Antibody Fv variants against a Serinicoccus DNA-binding protein

A helical tyrosine, ringed by aromatic side chains from the antibody's heavy chain, marks the modelled binding site on this DNA-binding protein from Serinicoccus.

Target sequence: MAGPRFLTLTDVADTLNVSLSQVKALVRSGDLPGVKLGGRGVWRVEAAELEAYIQRMYTRTRESLHLGDGP

Starting Fv: VH: EVQLQQSGPGLVKPSQTLSLTCAISGDSITSHFAIWNWIRQSPSRGLEWLGRTLYQYKWYNDYAVSVKSRITINPDTSKNQFSLQLNSVTPEDTAVYYCARAKINILSPIVSLALDVWGQGTMVTVSS VL: QAVVTQPASVSGSPGQSITISCTGTSSDIGKDGYVSWYQQHPGKAPKLIIYEDSKRPSGISYRFSGSKSGNTASLTISGLQAEDEANYYCSSSYYHISFGGGTKVTVL

Structure prediction before any mutation:
């Protein structure tokens, strides 16, 4: 069953198994693109962007470990 | 809190296979940025990294050159655990064996493989 | 592949600072690898105390500090206390993990 299209930063932290502070840093730097709801709203992350981020990190990891071609 | 609990026999005869299991609680073996390792420690060799397994849409294994021909690390997602098999053991394989987790720091530009969680250790003696 | 070298022992009196060196080749300790440090008390598993050359995990005393210059990493323990008596290992956390031979710290 598919999850929601837009995730809270807490959802992202749970998915990545990292702290909320680390997720906030990724969003602020732009490494993980987010959308801000309203003028002072809260951040959200599109599920597709989270998946793309995971893919980039997997690629970085495999390259660092000198593993063969990925998926 | 992440904990690693080891199990397996402490005595193995020469030429047999050493077999150990590491059960994971508080984390998933398929966690995106977790890498699951086996290490051993003996008076003659000190701490020695043996190998690792990690999940990135499929399982990847990576083994130390010194044991590559004899070692297998097997993940078991249904039990949330991973095992070590070391074939054709000799007394030189007598050591305390540890499982350990490396968690990739997603804020670091370079992949760090620091072992932040360790199992309790299993003393394995290889003797006739 | 790489061999990292530590002194066999270091001693100090309570309240003093001691430093443990970890020396390798340029590829092991130099620009391509992170250094980690582990503390091990007798009969216990190693415990991570420094990662990425100089960072402390949550719960690790600020008395422990790490640094790296050229091919040498250093662990400094300031304000030495009795519970610091243990073995200390450096490791190169690049690609395949390599450990130093360990340093026994004795508190006099």
């Amino acid at each position: 069953m598919a999850g929601p299209r837009f995730l809270t930063l807490t959802d992202v932290a749970d998915t990545l198994n990292v702290s909320l502070s680390q997720v906030k840093a990724l969003v602020r730097s732009g490494d993980l693109p987010g959308v801000k709801l309203g003028g002072r709203g809260v951040w959200r992350v599109e599920a597709a962007e989270l998946e793309a981020y995971i893919q980039r990190m997997y690629t970085r990891t495999r390259e660092s470990l000198h593993l063969g071609d990925g998926p | 809190e992440v904990q690693l609990q080891q199990s397996g026999p402490g005595l193995v005869k020469p030429s047999q296979t050493l077999s150990l299991t590491c059960a994971i609680s508080g984390d998933s073996i398929t966690s995106h940025f977790a890498i699951w390792n086996w290490i051993r420690q003996s008076p003659s060799r000190g701490l020695e990294w043996l190998g690792r397994t990690l999940y990135q849409y499929k399982w990847y294994n990576d083994y130390a050159v010194s044991v590559k021909s004899r070692i297998t690390i097997n993940p078991d997602t249904s039990k949330n655990q991973f095992s070590l098999q070391l074939n054709s053991v000799t007394p030189e394989d007598t050591a305390v064996y540890y499982c350990a987790r490396a968690k990739i720091n997603i804020l670091s530009p370079i992949v760090s493989l620091a072992l932040d969680v360790w199992g309790q250790g299993t003393m394995v003696t290889v003797s006739s | 592949q790489a061999v990292v070298t530590q002194p066999a022992s270091v001693s100090g009196s309570p309240g003093q600072s001691i430093t443990i060196s970890c020396t390798g080749t340029s590829s092991d300790i130099g620009k391509d690898g992170y250094v980690s440090w582990y503390q091990q008390h007798p009969g216990k598993a190693p415990k991570l105390i420094i990662y990425e050359d100089s960072k402390r995990p949550s719960g690790i005393s600020y008395r422990f500090s790490g640094s790296k210059s050229g091919n040498t990493a250093s662990l400094t323990i300031s304000g030495l206390q009795a519970e610091d008596e243990a073995n200390y290992y450096c490791s190169s956390s690049y690609y395949h993990i390599s450990f130093g031979g360990g340093t026994k710290v004795t508190v006099l």

All structures here are computed, and whether a mutation helps or hurts binding is a prediction that no measurement has checked. Binder residues carry H: or L: for the heavy or light chain, and target residues have no prefix. Numbering runs sequentially along each chain and follows no antibody scheme. Each variant is built on and compared with the template, the best design so far.

In the starting model, CDR-H1 and CDR-H2 meet around that tyrosine, Y58. CDR-H3 reaches from the hydrophobic V18 and L26 across to R60, T61 and L65, while CDR-L3 touches L65 and H66.

L:Y95P replaces a CDR-L3 tyrosine that rests against L65 and H66. Predicted affinity falls. Proline keeps only the H66 contact, and although neighbouring L:Y94 now packs against H66 and hydrogen bonds to it, this apparently does not make up for losing the ring on L65.

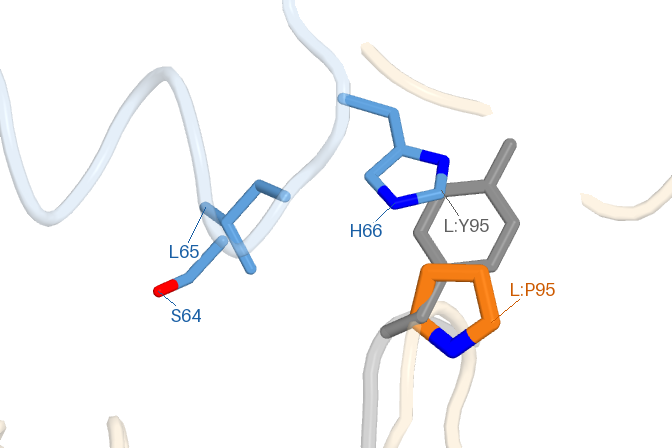
L:Y95P beside S64, L65 and H66, with the old side chain gray, the new one orange and target residues blue. These views use one predicted model apiece and draw its polar contacts as dashes; the description keeps to bonds found in a majority of the models.

H:R52W changes a CDR-H2 arginine that lies against L65. The mutation is predicted to be deleterious. Tryptophan reaches both L65 and L67, and H:I35 and H:V111 gain contacts, but H:F33 leaves Y58, H:D62 leaves L67 and H:K103 loses its hydrogen bond to the N17 backbone. The bulky indole may fit only by shifting the rest of the interface.

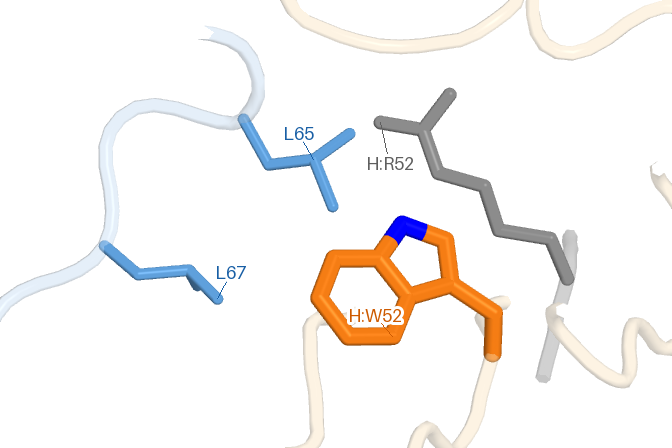
H:R52W with L65 and L67.

H:S108K alters a CDR-H3 serine whose backbone hydrogen bonds to R60. The predicted loss is large, and the complex can no longer be modelled reliably. Lysine could in principle make the same backbone bond, so the likelier problem is a long, positive side chain beside a target arginine.

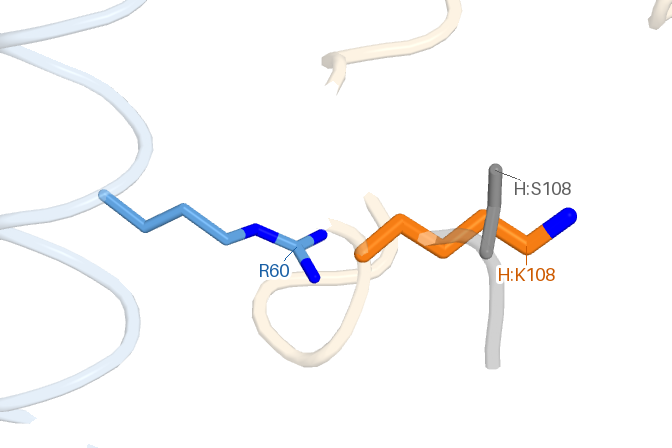
H:S108K near R60, laid onto the template's pose.

H:F33Y adds a hydroxyl to a CDR-H1 ring that sits among L16, M57 and Y58. Predicted affinity falls sharply, with no dependable binding geometry. This largely nonpolar spot may offer neither room nor a partner for the hydroxyl.

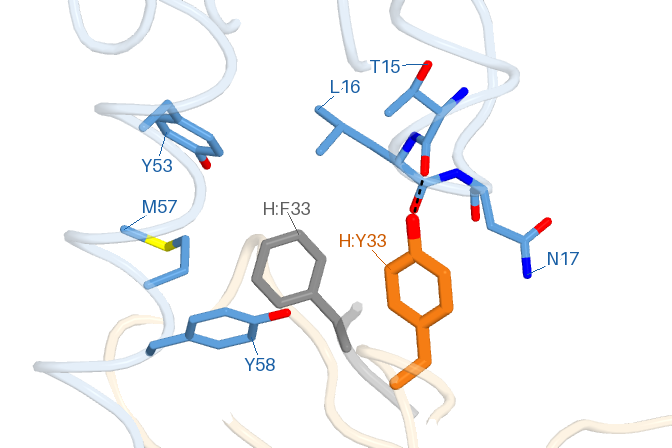
H:F33Y among L16, Y53, M57 and Y58.

H:Y60S/L:Y95F changes two tyrosines, the first touching R62 and L67 from CDR-H2 and the second touching L65 and H66. The pair is predicted to be neutral and is not kept. Serine trades the packing for a hydrogen bond to R62, while phenylalanine retains both light-chain contacts, suggesting that these rely on the ring more than the hydroxyl.

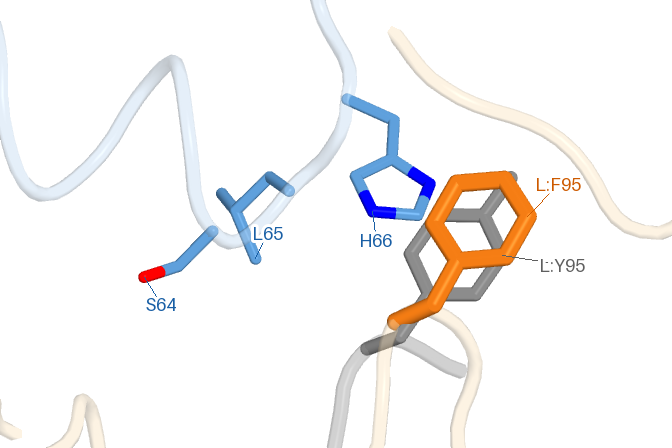
L:Y95F next to S64, L65 and H66.

H:R52Q puts a shorter, uncharged side chain in place of the arginine on L65. Predicted affinity rises, and this variant becomes the template. Glutamine only grazes L65, but H:Q56 gains packing against R62 and H:I106 against Y53. Its own contacts do not explain the gain; removing a positive charge from a loop that faces R62 may let the binder settle better.

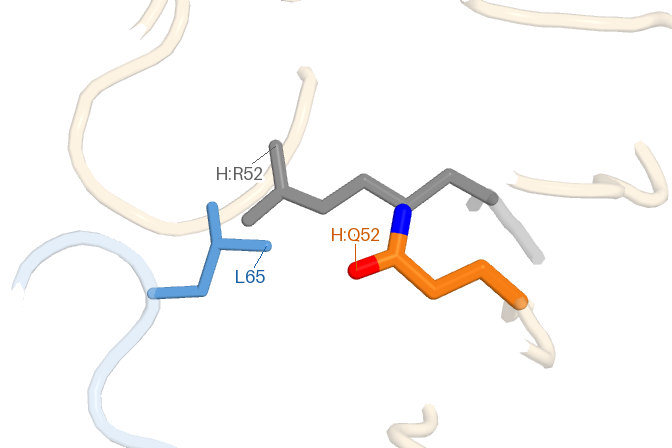
H:R52Q beside L65.

H:N105L/H:L107F alters CDR-H3, where the asparagine brushes R60 and the leucine lies on Q22 and L26. The pair is predicted to be strongly deleterious, and the model finds no convincing placement for the Fv. The larger ring may crowd the target helix, or the loop may need its asparagine for shape, but the two effects cannot be separated.

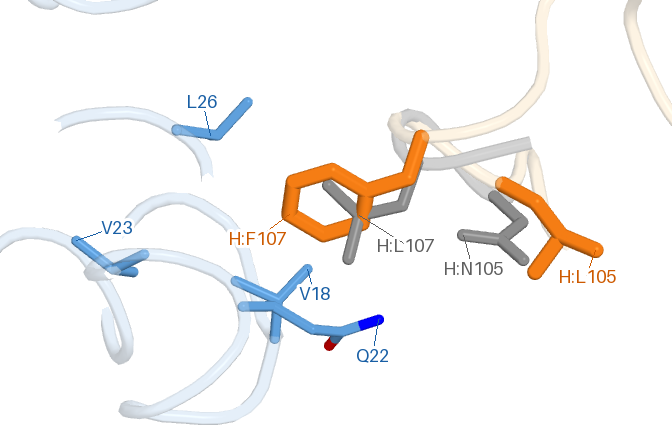
H:N105L/H:L107F with V18, Q22, V23 and L26.

H:Q56I/H:I106Q swaps polar and nonpolar character at two sites. H:Q56 packs against Y58 and R62 and hydrogen bonds to the latter, while H:I106 nestles among L16, V18 and Y53. A large predicted loss follows, leaving no trustworthy contacts to inspect. Removing the hydrogen-bonding amide and placing an amide in a hydrophobic patch are both plausible causes.

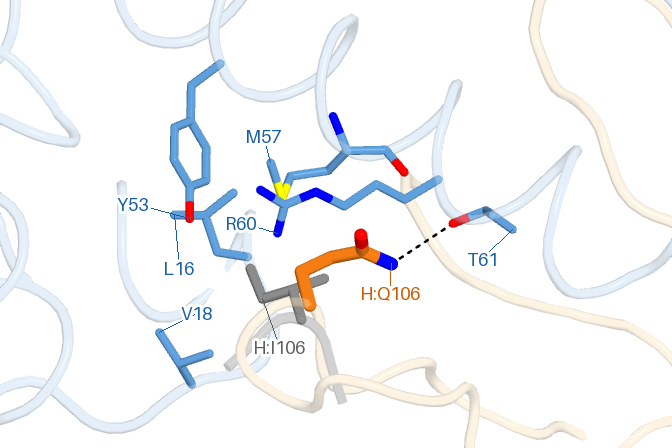
H:I106Q amid L16, V18, Y53 and M57.

H:L54M replaces a CDR-H2 leucine that only skims T61 and L67. It is predicted to be beneficial and joins H:R52Q in the template. Methionine packs against T61 and L65, probably because its longer, unbranched chain reaches a surface that leucine misses in this background.

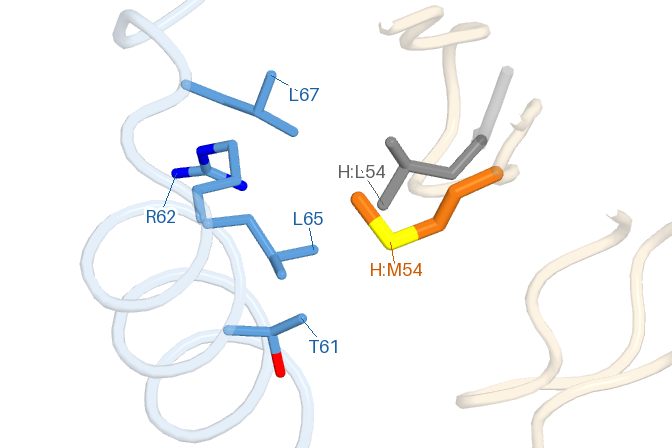
H:L54M with T61, R62, L65 and L67.

H:H32I removes a CDR-H1 histidine that contacts T15, I54 and Y58 and hydrogen bonds to Y58. Predicted affinity drops steeply, and the binding mode becomes uncertain. Isoleucine offers neither a flat ring nor a polar side-chain atom, and the site probably depends on one or both.

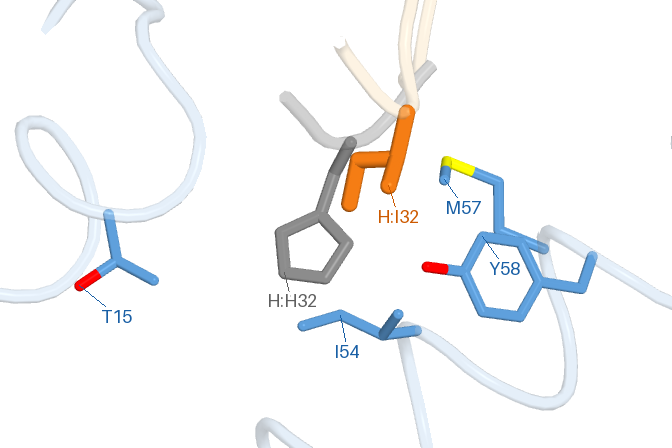
H:H32I near T15, I54, M57 and Y58.

H:M54W/H:K103N enlarges the methionine on T61 and L65 and shortens a CDR-H3 lysine that lies along N17 and hydrogen bonds to its backbone. The result is a large predicted loss without a reliable model of the complex. Tryptophan may be too bulky, or asparagine too short to reach N17; neither is tested alone.

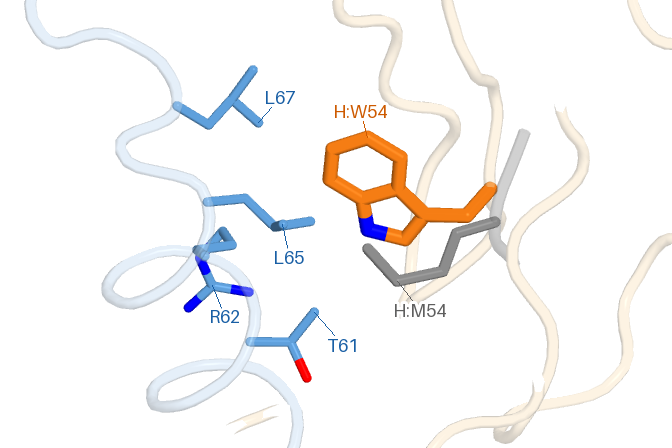
H:M54W beside T61, R62, L65 and L67.

H:K103R exchanges that same lysine on N17 for another long, positive residue. Predicted affinity is essentially unchanged, so the template keeps lysine. Arginine still lies against N17 but lacks the backbone hydrogen bond, which suggests that this bond is dispensable when the packing remains.

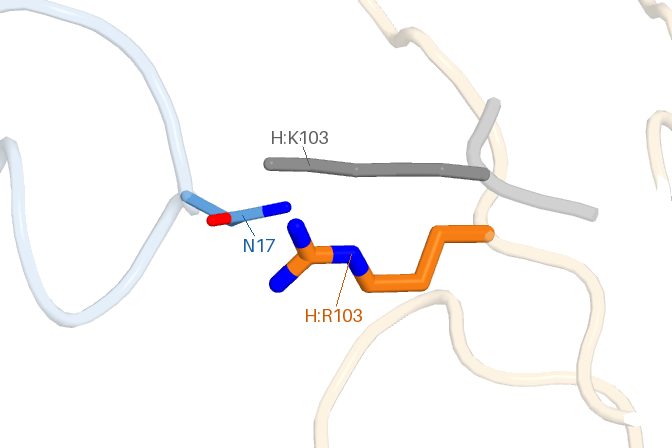
H:K103R next to N17.

H:I106L moves the branch point of the side chain that contacts L16, V18 and Y53. The mutation is predicted to be neutral and is not carried forward. Leucine touches L16 and M57 instead, so the hydrophobic patch seems broad enough to accept either isomer.

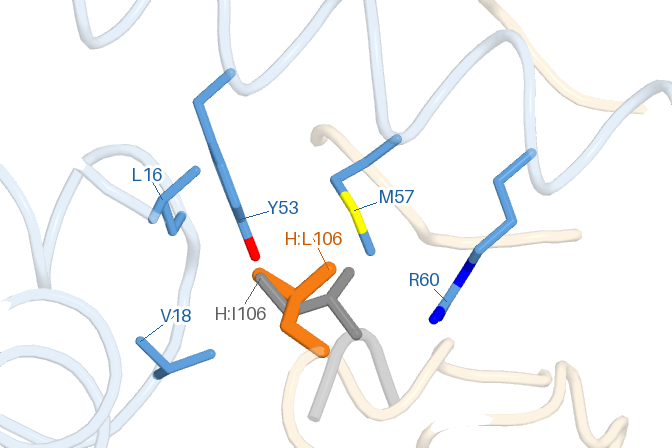
H:I106L among L16, V18, Y53 and M57.

H:Q52Y/H:Y60L changes two CDR-H2 residues, the glutamine at the edge of L65 and the tyrosine resting on R62. Predicted affinity rises, and both mutations enter the template. H:Y52 packs against L67, and H:L60 against R62 and L67. In addition, H:I104 gains T61 and H:V111 gains L65, though H:M54 loses L65. Better enclosure of L67 is a likely reason, but this variant cannot apportion the credit.

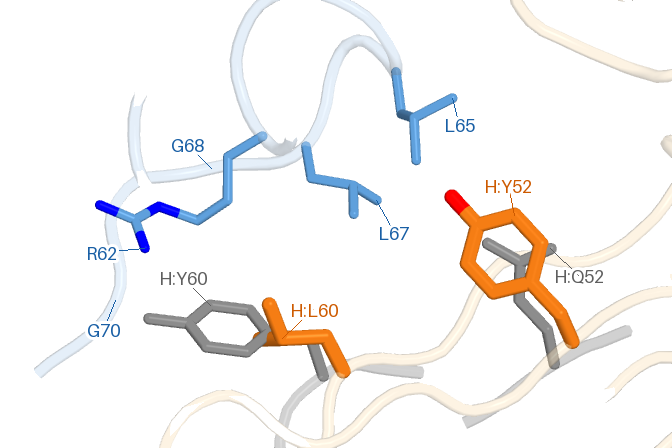
H:Q52Y/H:Y60L with R62, L65, L67 and G70.

H:K103R is now made on the updated template, where lysine still touches N17 and bonds to its backbone. It is again predicted to be neutral, and lysine stays. Arginine keeps only the packing, while H:S31 gains a hydrogen bond to N17 and H:F33 picks up L16 and I54. These additions may merely offset the lost bond.

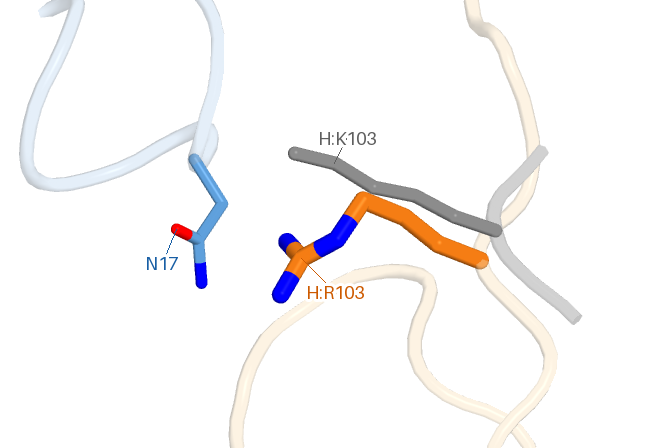
H:K103R and the target's N17.

H:F33V shrinks the phenylalanine lying on M57 and Y58. Predicted affinity holds about level, and the template is unchanged. Valine contacts N17, V18 and M57, and among several small shifts elsewhere, H:H32 gains packing against Y58 while losing T15. A smaller nonpolar residue seems tolerable here, perhaps because the neighbouring histidine covers Y58.

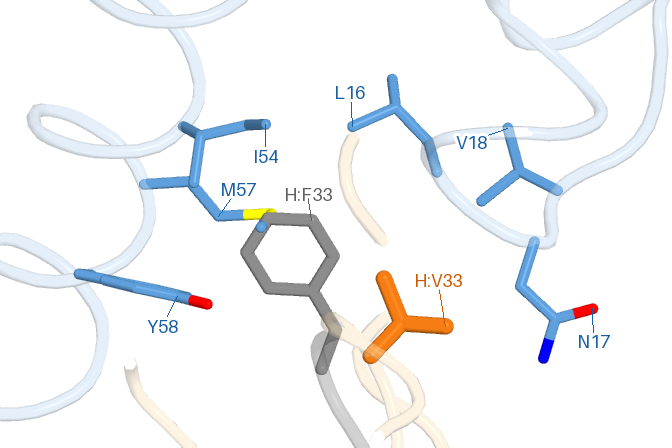
H:F33V near N17, V18, M57 and Y58.

H:Y52V trims the tyrosine that leans on L67. The mutation is predicted to be deleterious. Valine hardly reaches L67, and despite some gains elsewhere, packing is lost between H:Q56 and R62, H:D62 and L67, and H:I104 and T61. With H:L60 present, tyrosine's reach appears useful. Size alone does not explain this position, however, since glutamine outperforms arginine and tryptophan in the starting background.

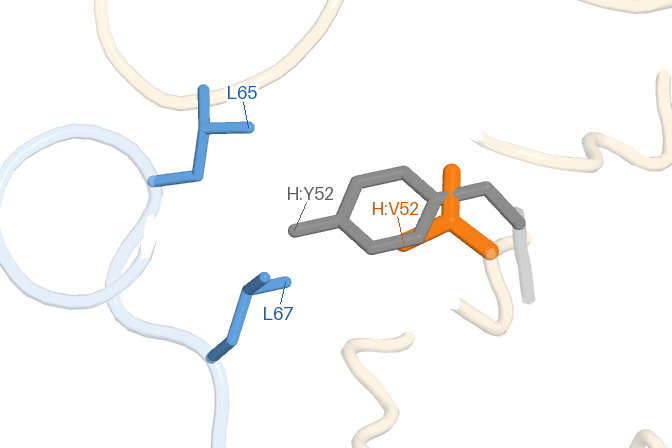
H:Y52V beside L65 and L67.

H:F33W enlarges the ring that contacts M57 and Y58. The predicted loss is large. Tryptophan packs against I54, M57 and Y58 and hydrogen bonds to the L16 backbone, and some new contacts form elsewhere. However, H:Y52 leaves L67, H:M54 leaves T61 and H:Q56 loses its bond to the Y58 backbone. Taken with the tyrosine and valine variants, this suggests that anything larger than phenylalanine disturbs the seating of the Fv.

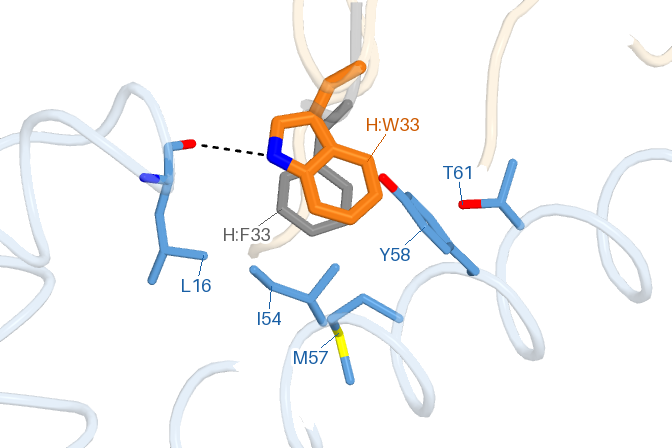
H:F33W among L16, I54, M57, Y58 and T61.

The best design overall is H:R52Y/H:L54M/H:Y60L relative to the start. All three mutations lie in CDR-H2, and together they give a large predicted gain with a confidently modelled interface.

Final Fv: VH: EVQLQQSGPGLVKPSQTLSLTCAISGDSITSHFAIWNWIRQSPSRGLEWLGYTMYQYKWLNDYAVSVKSRITINPDTSKNQFSLQLNSVTPEDTAVYYCARAKINILSPIVSLALDVWGQGTMVTVSS VL: QAVVTQPASVSGSPGQSITISCTGTSSDIGKDGYVSWYQQHPGKAPKLIIYEDSKRPSGISYRFSGSKSGNTASLTISGLQAEDEANYYCSSSYYHISFGGGTKVTVL

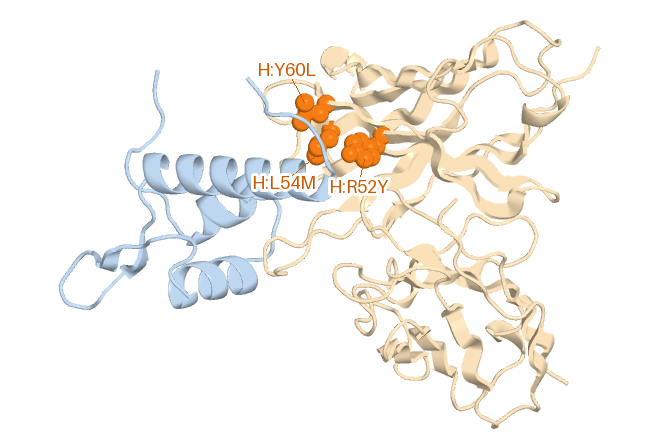
The whole final complex, with the target pale blue, the binder pale orange and side chains that differ from the start as orange spheres.

The predictions favor a binder that surrounds Y58 and covers the nonpolar surfaces on either side. Around Y58, that means histidine at H:32 for its ring and hydrogen bond, and a nonpolar residue no larger than phenylalanine at H:33. H:Q56 and H:Y57 add packing and hydrogen bonds to R62 and E51 respectively, though neither is varied alone. Along T61 to L67, the favored set is a flexible methionine at H:54 and tyrosine at H:52 paired with leucine at H:60, with an aromatic ring at L:95 over L65 and H66. In CDR-H3, the models support lysine or arginine at H:103 against N17, isoleucine or leucine at H:106 in the hydrophobic patch, and retaining H:L107 on L26 and the small H:S108 beside R60.

The predictions argue against tyrosine or tryptophan at H:33, isoleucine at H:32, tryptophan or valine at H:52, lysine at H:108 and proline at L:95. They also caution against adding bulk simply to gain local contacts, since a larger side chain can touch more of this target while loosening the modelled fit of other loops.